Student: The target is a bacterial 4-vinyl reductase (4VR) domain-containing protein.

Target sequence: MSQEKKIEFEVDRRFDPVKSRHFLNGVCTVLHCHHYATLYSQLALDAVNFNGADHLVEASEDTFYEVLNSYYLNKGATTAEEKVEIARQYWQAVGMGLIQFTGVGKFEILAEMEYSHLDEGWLKKWGGSKKPVNLFTVGFVAAVAALVNEKPVRSFRVTETKSLVCGDEKSEFKGVAA

Starting binder: GLSVLTIRFNKKDISPEDFFKALFKSAMLAPFSDDDDDDSFLFIEIDDDDDEMTIRVYSDDPDDPIFQFFKDFFERYQ

Predicted structure:
Amino acid sequence: MSQEKKIEFEVDRRFDPVKSRHFLNGVCTVLHCHHYATLYSQLALDAVNFNGADHLVEASEDTFYEVLNSYYLNKGATTAEEKVEIARQYWQAVGMGLIQFTGVGKFEILAEMEYSHLDEGWLKKWGGSKKPVNLFTVGFVAAVAALVNEKPVRSFRVTETKSLVCGDEKSEFKGVAA
Amino acid sequence: GLSVLTIRFNKKDISPEDFFKALFKSAMLAPFSDDDDDDSFLFIEIDDDDDEMTIRVYSDDPDDPIFQFFKDFFERYQ
């Protein structure tokens, strides 16, 4: 009998042509292009008087928390290392970018992206920005931080502290326990 | 020419904050097509008056999946 393999994130992509829906590992999901992701981020930032940015971050956190949690439970992923590596591969598989988690702990999470599809789309469409705009990744990092620490959504507050659209060498994210 | 999609509502009838919360939650599940030839014009304007909220979506391609998403979403509030 062969030895049990280490748990890895597996991609099972299916497209339903009747309803134009994508499924990733049995969960209905949306494959974002960088052009559409920048449009939703811009709309959220424009809705400044109605907490638009906060609501997009929360929608992102809720969505990716549920997707990742479902996968972790199905595959028996239990350690922080397994969860972080799966999350890294997931973000790449859905086309959002190449994220690296540079610090993962009980009270803090640190992540960075040297390549970000949303920021690339923003730069192509509008050029630079005075402030970070990658609200989808802010929510995603918050979801990962919560899941790694076995906490519910809203357990971490994440800020994009450096951004490619602001002229920084890479985008950086810092989350702290709320 | 541009196609225009408009929603207008009284803030007493619909909370703008709840509207945007619902909008972004729905956008996370909306189907998209990611083609390399997506050069269409799409612009979204918010007009925030004391009593009313107006949102306009302008597009030179009304078949754009994002334009259709807003059309379907706005129709839920008619």
């Amino acid at each position: 009998m062969s030895q049990e393999k280490k748990i890895e994130f597996e991609v099972d992509r299916r497209f339903d042509p009747v309803k134009s829906r994508h499924f990733l590992n049995g969960v209905c999901t949306v494959l974002h292009c960088h052009h559409y992701a920048t449009l939703y981020s811009q709309l959220a930032l424009d809705a400044v008087n109605f907490n638009g940015a906060d609501h997009l971050v929360e929608a992102s956190e809720d969505t990716f928390y549920e997707v990742l949690n479902s996968y972790y439970l199905n595959k028996g992923a239990t350690t922080a290392e397994e969860k972080v590596e799966i999350a890294r591969q997931y973000w790449q598989a859905v086309g959002m970018g190449l994220i690296q988690f540079t610090g993962v702990g009980k009270f803090e999470i640190l992540a960075e992206m040297e390549y970000s599809h949303l920021d690339e789309g923003w730069l192509k469409k509008w050029g630079g920005s005075k402030k970070p705009v990658n609200l989808f990744t802010v929510g995603f990092v918050a979801a990962v931080a919560a899941l790694v620490n076995e906490k519910p959504v809203r357990s971490f507050r994440v800020t994009e502290t450096k951004s490619l659209v602001c002229g920084d060498e890479k985008s950086e994210f810092k989350g702290v326990a709320a | 020419g541009l196609s225009v999609l408009t929603i207008r509502f009284n803030k007493k009838d619909i909370s703008p904050e709840d509207f945007f919360k619902a909008l972004f939650k729905s956008a996370m599940l909306a189907p998209f097509s990611d083609d390399d030839d997506d050069d269409s014009f799409l612009f979204i304007e918010i007009d925030d008056d004391d009593d009313e909220m107006t949102i306009r979506v302008y597009s030179d391609d009304p078949d754009d999946p994002i334009f259709q998403f807003f059309k379907d979403f706005f129709e839920r509030y008619q």

All structures and effects on binding here are computed predictions, untested by experiment.

The first trial makes A27H, D48W and D64Y in the binder. Is the result predicted to be a worse binder than the starting design?

Tutor: Binder A27 rests against target Y40, D48 hydrogen-bonds to target N49 and touches F50, and D64 grazes target Y36. Yes, it is predicted to bind far worse, with no reliable bound arrangement. Larger side chains may crowd the interface, but no single substitution can be blamed. The starting design remains the template, the best design so far, on which each trial builds.

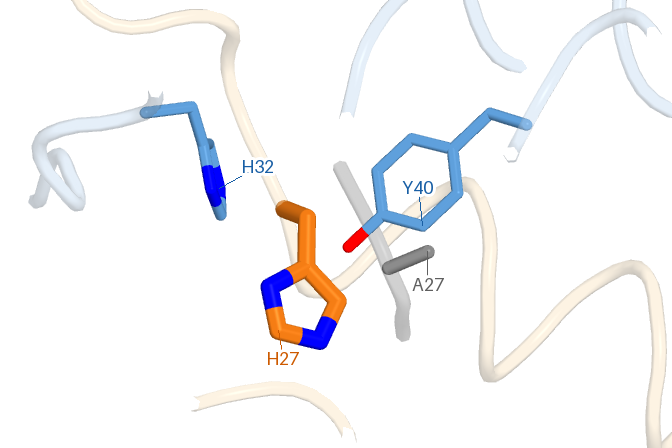
Binder substitution A27H is shown with target H32 and Y40, the old side chain in gray, the new in orange and the target residues in blue. Only one of the repeated predictions is pictured each time, with dashes for its possible hydrogen bonds; the text follows the consensus of the predictions, so the two can differ.

Student: How does the variant with K11S and F69Y compare with the template in modelled affinity?

Tutor: Binder K11, in a loop, only brushes target F50, and F69, in the second helix, only brushes target Y40. The variant's predicted affinity falls far short, and its placement on the target is uncertain. Such light contacts do not explain so large a loss.

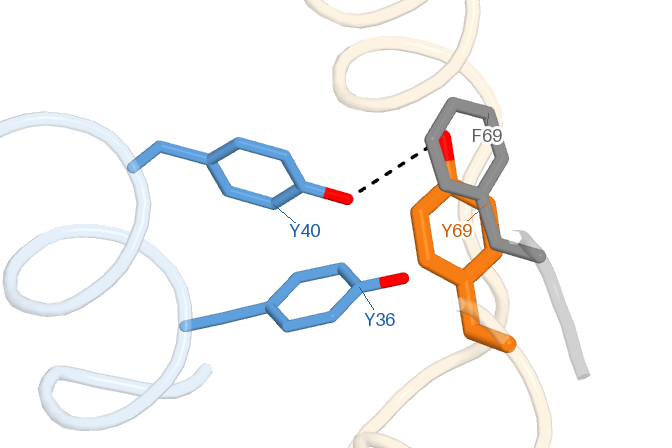
Binder substitution F69Y is shown with target Y36 and Y40.

Student: Do A30F and I46Q help or harm computed binding?

Tutor: The binder's loop residue A30 hardly reaches target V30, while I46, on the second strand, lies against target L43, D46 and A47. The pair is predicted to help, and both substitutions join the template. F30 meets target Y36, and Q46 hydrogen-bonds to the backbone of target L43 while still touching D46 and A47. Elsewhere, binder D38 gains a salt bridge to target K124. Added aromatic packing or the amide's hydrogen bond, which isoleucine's side chain cannot make, could account for the gain.

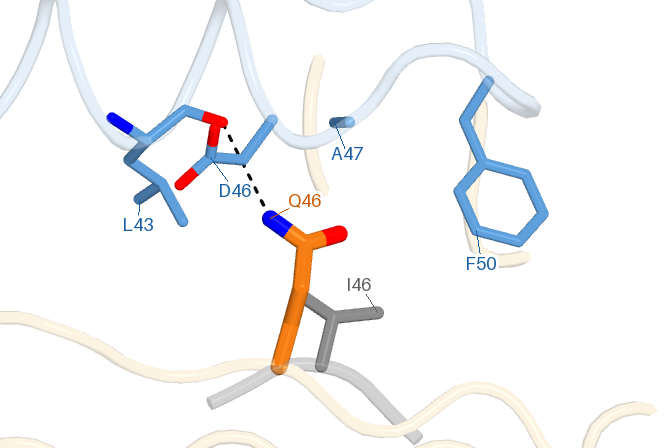
Binder substitution I46Q is shown with target L43, D46, A47 and F50.

Student: Is D48V predicted to leave the target bound more firmly than the template does?

Tutor: In this template, binder D48 on the second strand leans on target F50. No, the target is expected to be held far less firmly. Valine still touches F50, but binder D38 loses its salt bridge and L42 loses contact with target Y36. The position may prefer a polar side chain, though the local contacts leave the cause unclear.

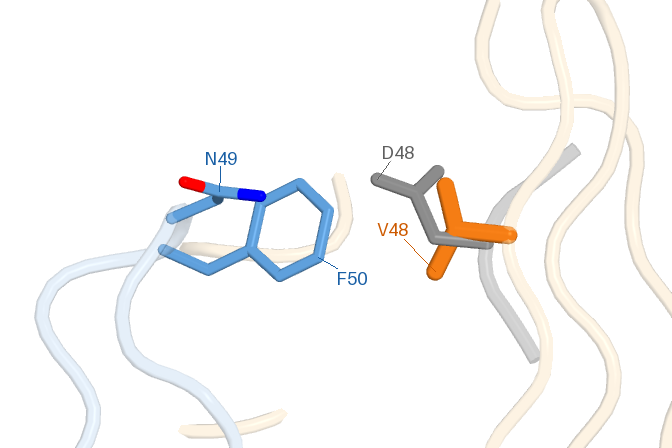
Binder substitution D48V is shown with target N49 and F50.

Student: Is the binder expected to be worse after F24P?

Tutor: F24, in the binder's first helix, nestles among target L43, A44, G52, H55 and L56. Yes, modelled binding is far worse, and no dependable complex emerges. Proline removes the large ring and lacks the backbone NH that a helix uses for hydrogen bonding, so both packing and helix probably suffer.

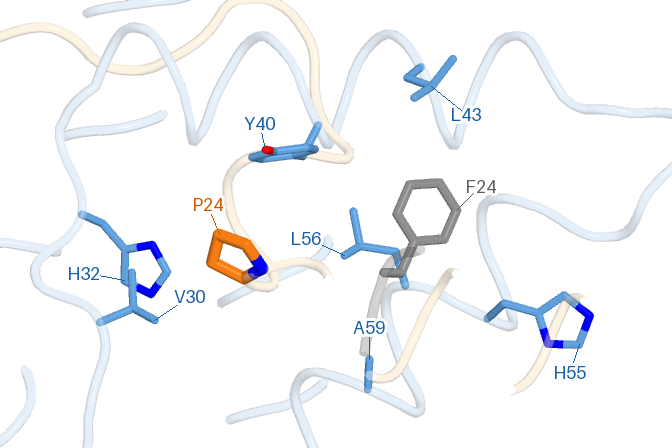
Binder substitution F24P, laid onto the earlier design's pose, is shown with target V30, H32, Y40, L43, H55, L56 and A59.

Student: How does the F32L variant compare with the template?

Tutor: Binder F32 sits in a loop against target V30, L31, H32, C33 and Y36, its backbone hydrogen-bonded to target H22. The variant outperforms the template in predicted affinity and replaces it. L32 keeps the contact with target Y36, and its backbone now bonds to target H32 and the backbone of C33. Binder A27 also gains a backbone bond to target H32, and P31 settles onto target V30 and L31. The smaller hydrophobic side chain may let the loop approach closely enough to form these bonds.

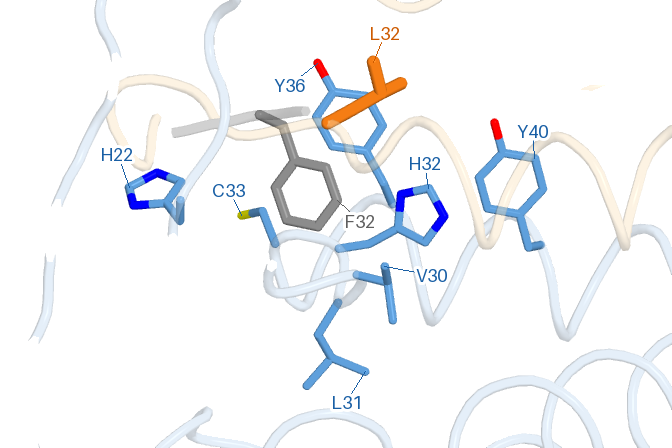
Binder substitution F32L is shown with target H22, V30, L31, H32, C33, Y36 and Y40.

Student: Tell me whether P31M, D38S and D50K help or harm.

Tutor: All are in binder loops: P31 touches target V30 and L31, D38 pairs with target K124, and D50 has no lasting partner. Together they do great harm to predicted binding, leaving no trustworthy pose. Losing proline's rigidity or the charge pair could be responsible, but this trial cannot separate the substitutions.

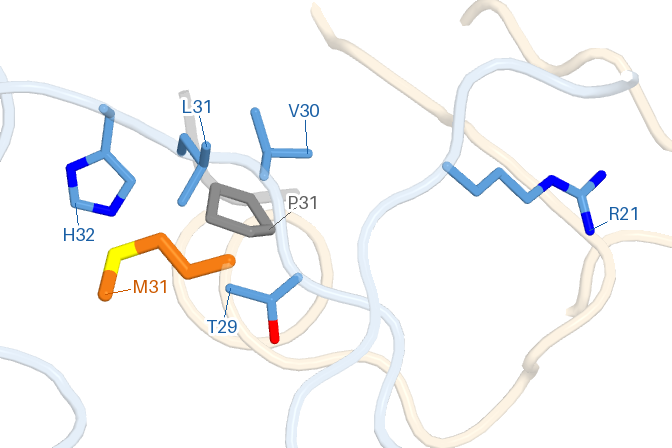
Binder substitution P31M is shown with target R21, T29, V30, L31 and H32.

Student: Is the target expected to be held more firmly with E17N, F41E and D50K?

Tutor: Binder E17, in the first helix, touches target F50 and H55 and hydrogen-bonds to N51 and H55. The binder's F41 and D50 make no consistent contact. Yes, more firmly by prediction, and all three are carried forward. N17 bonds to the backbone of target F50 and engages H55 through both side chain and backbone, while binder D48 regains its bond to target N49. The shorter amide plausibly fits this polar spot better, although E41 and K50, still without steady partners, may contribute indirectly.

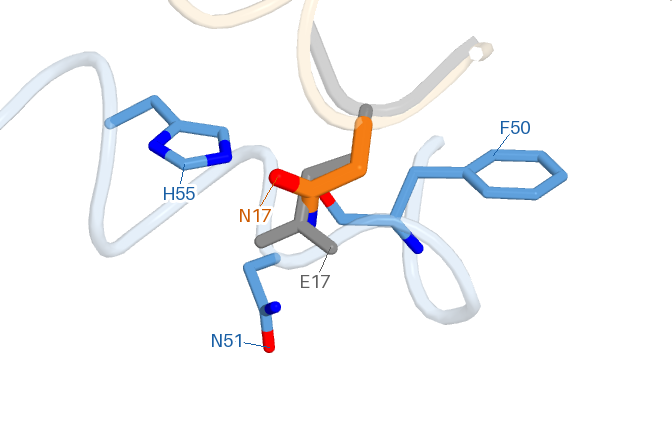
Binder substitution E17N is shown with target F50, N51 and H55.

Student: Are P31M and I44L predicted to make a worse binder?

Tutor: Binder P31 lies against target V30, L31 and H32, and I44, on the second strand, against target L39 and L43. Yes, it is computed to bind far worse. M31 moves to target H22 and L44 to target A47. The hydrogen bonds from binder L29 to target R21 and from binder D48 to target N49 disappear. Both positions leave their former hydrophobic partners, so either could be at fault.

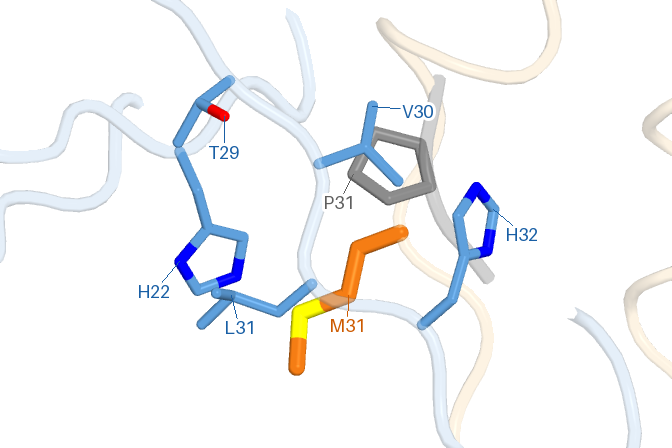
Binder substitution P31M is shown with target H22, T29, V30, L31 and H32.

Student: How does L23S measure up against the template?

Tutor: L23, in the binder's first helix, just grazes target L43. The variant falls far short in modelled affinity. Serine finds no stable partner, binder M28 loses target F64, and the backbones of binder L29 and D37 lose their bonds to target R21 and H35, respectively. Leucine may support the binder's own fold, holding other residues in place.

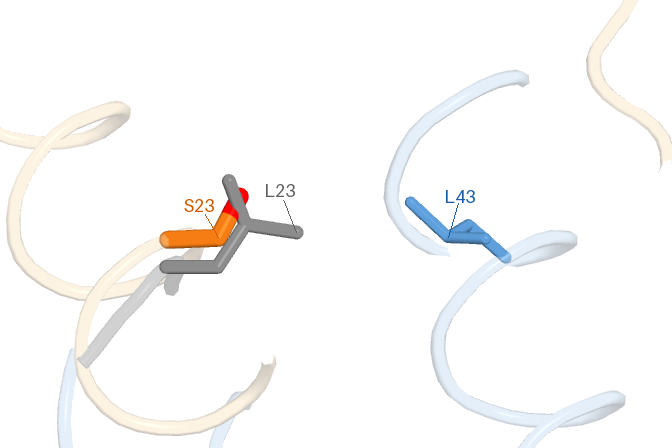
Binder substitution L23S is shown with target L43.

Student: Does S33T help or harm?

Tutor: The binder's loop residue S33 lightly touches target C33 and Y36. Neither, really: predicted binding is about the same, so the template keeps serine. Threonine also brushes target H22 and L31, while binder D37 loses its bond to target H35. The extra methyl group seems tolerated without adding much.

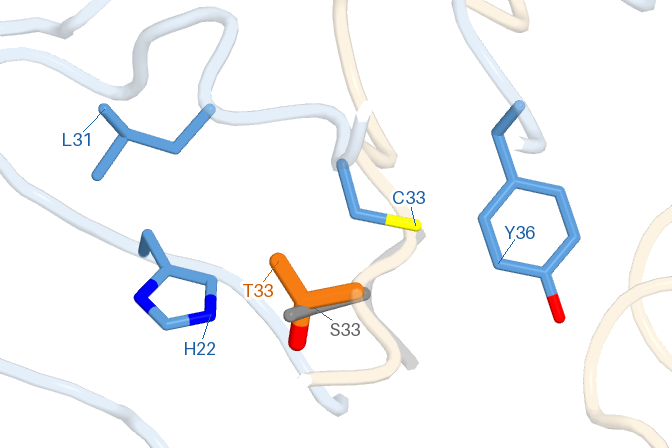
Binder substitution S33T is shown with target H22, L31, C33 and Y36.

Student: Do F24L, A27S and I44M give a firmer modelled hold?

Tutor: Binder F24 fills a site lined by target Y40, L43, A44, G52, H55 and L56. A27 touches target Y40 and bonds through its backbone to H32, and I44 meets target L39 and L43. No, the predicted hold is far weaker. L24 retains only target A44, G52 and L56, and S27 keeps target Y40 but loses the bond. M44 preserves the old contacts and adds target Y40. An underfilled site at position 24 is a reasonable suspect, but the other substitutions may share the cost.

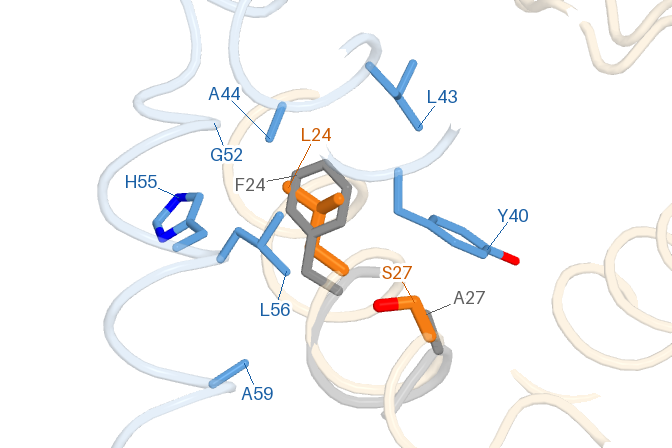
Binder substitutions F24L and A27S are shown with target Y40, L43, A44, G52, H55, L56 and A59.

Student: Is computed binding worse after P31M and S40A?

Tutor: Binder P31 rests on target V30, L31 and H32, while loop residue S40 has no regular contact. Yes, it is predicted to be worse. M31 only skims target S20 and L31, A40 skims target K125, and the bonds to target R21 and N49 are lost. Flexible methionine probably cannot reproduce proline's compact fit.

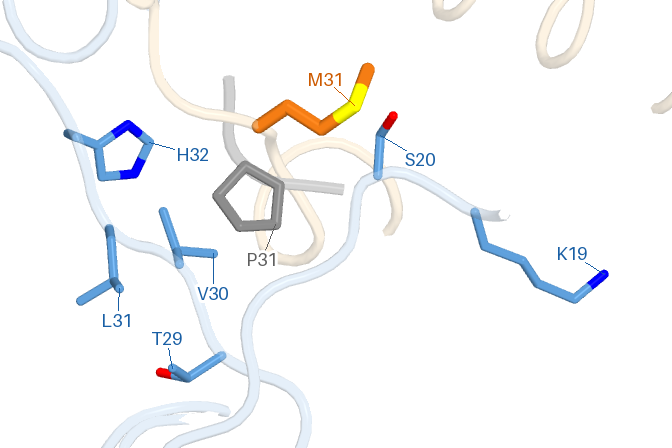
Binder substitution P31M is shown with target K19, S20, T29, V30, L31 and H32.

Student: How does P31M combined with D35P compare with the template?

Tutor: Binder P31 has those same partners, and D35, further along the loop, has no persistent ones. Expected affinity falls far short, with no convincing bound pose. Removing one proline and adding another might reshape the loop, though this trial alone cannot say which matters.

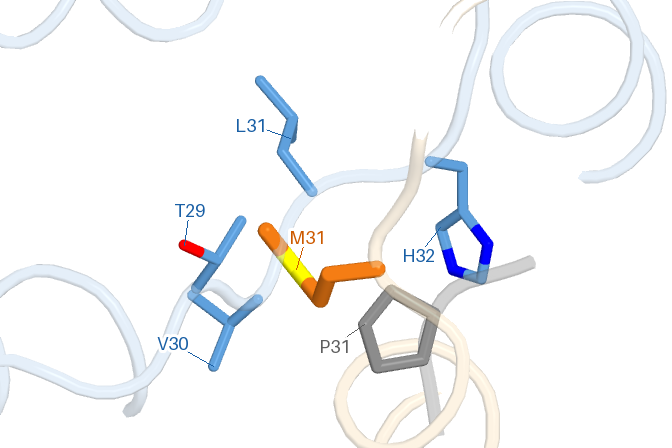
Binder substitution P31M, laid onto the earlier design's pose, is shown with target T29, V30, L31 and H32.

Student: Does D35P alone help or harm?

Tutor: Binder D35 has no steady hold on the target to lose. Neither, really: computed binding is about the same, and the template stays. P35 likewise makes no lasting contact. Since it is tolerated alone, the preceding loss points to P31M, at least in that pairing.

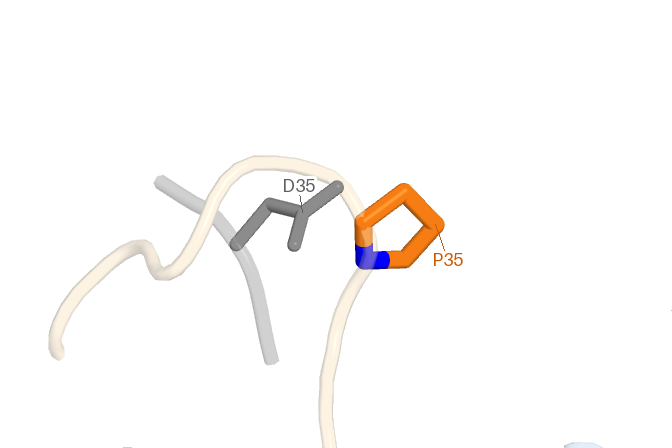
Binder substitution D35P is shown with the old binder laid onto the new pose and no target residue near enough to draw.

Student: Is the target predicted to be bound more firmly with F20L, P31M and D38S?

Tutor: F20, in the binder's first helix, contacts target L43, A47 and F50. P31 sits on the target's V30 to H32 stretch, and D38 forms the salt bridge with target K124. No, far less firmly in the prediction, which yields no reliable placement. P31M is already suspect, so the cost of losing the aromatic ring or the charge remains unknown.

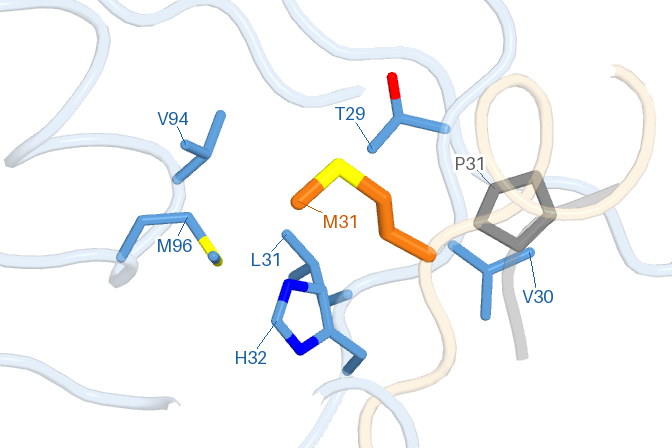
Binder substitution P31M is shown with target T29, V30, L31, H32, V94 and M96.

Student: Is the binder expected to be worse after P16A, K21A and Q46Y?

Tutor: In the binder's first helix, P16 touches target F50 and K21 touches target H55. Q46 bonds to the backbone of target L43 and lies against D46 and A47. Yes, it is predicted to bind far worse. Both alanines keep those partners, and Y46 keeps the packing but bonds to the backbone of target D46 instead. The bonds to target R21 and N49 vanish. Bulky tyrosine may displace the binder, or the alanines may bury too little surface.

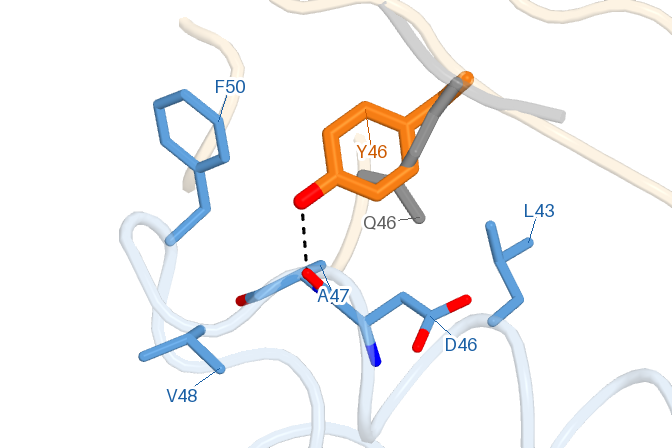
Binder substitution Q46Y is shown with target L43, D46, A47, V48 and F50.

Student: Which design is best overall?

Tutor: The template carrying E17N, A30F, F32L, F41E, I46Q and D50K. It is predicted to bind far better than the starting design, with a confidently modelled interface.

Its sequence: GLSVLTIRFNKKDISPNDFFKALFKSAMLFPLSDDDDDDSELFIEQDDDKDEMTIRVYSDDPDDPIFQFFKDFFERYQ

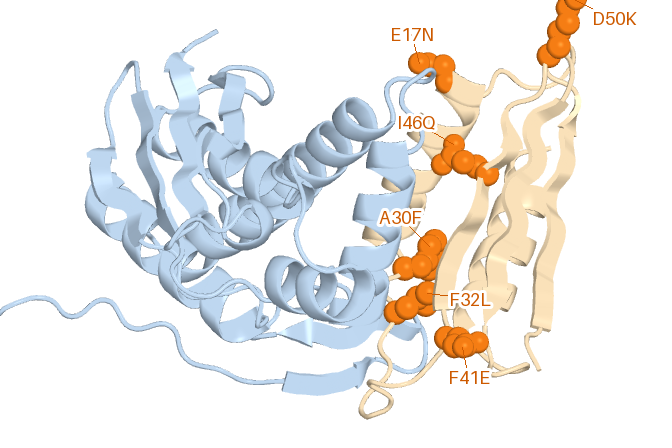
The whole final complex is shown with the target pale blue, the binder pale orange and the side chains that differ from the start as orange spheres.

Student: What does this target want from a binder?

Tutor: The predictions favor a hydrophobic face against the target's helices. On the binder's first helix, that means aromatic F20 against target L43, A47 and F50, aromatic F24 among target Y40, L43 and L56, and M28 reaching target F64 and F136. Binder L42, I44 and I66 add aliphatic packing around target L39.

In the binder's loop, they favor proline at 31 and leucine at 32, with backbone bonds to target H32 and C33. Around the edges, the preferred design uses modest polar side chains: N17 for target H55, Q46 for the backbone of target L43, D48 for target N49 and D38 for target K124. Several of these preferences rest on grouped substitutions and are less certain.

The predictions argue against proline at binder position 24, serine at 23 and valine at 48, and every combination containing methionine at 31 fares worse. They also suggest caution with residues such as binder L23, which scarcely reach the target yet may hold the binding surface in shape.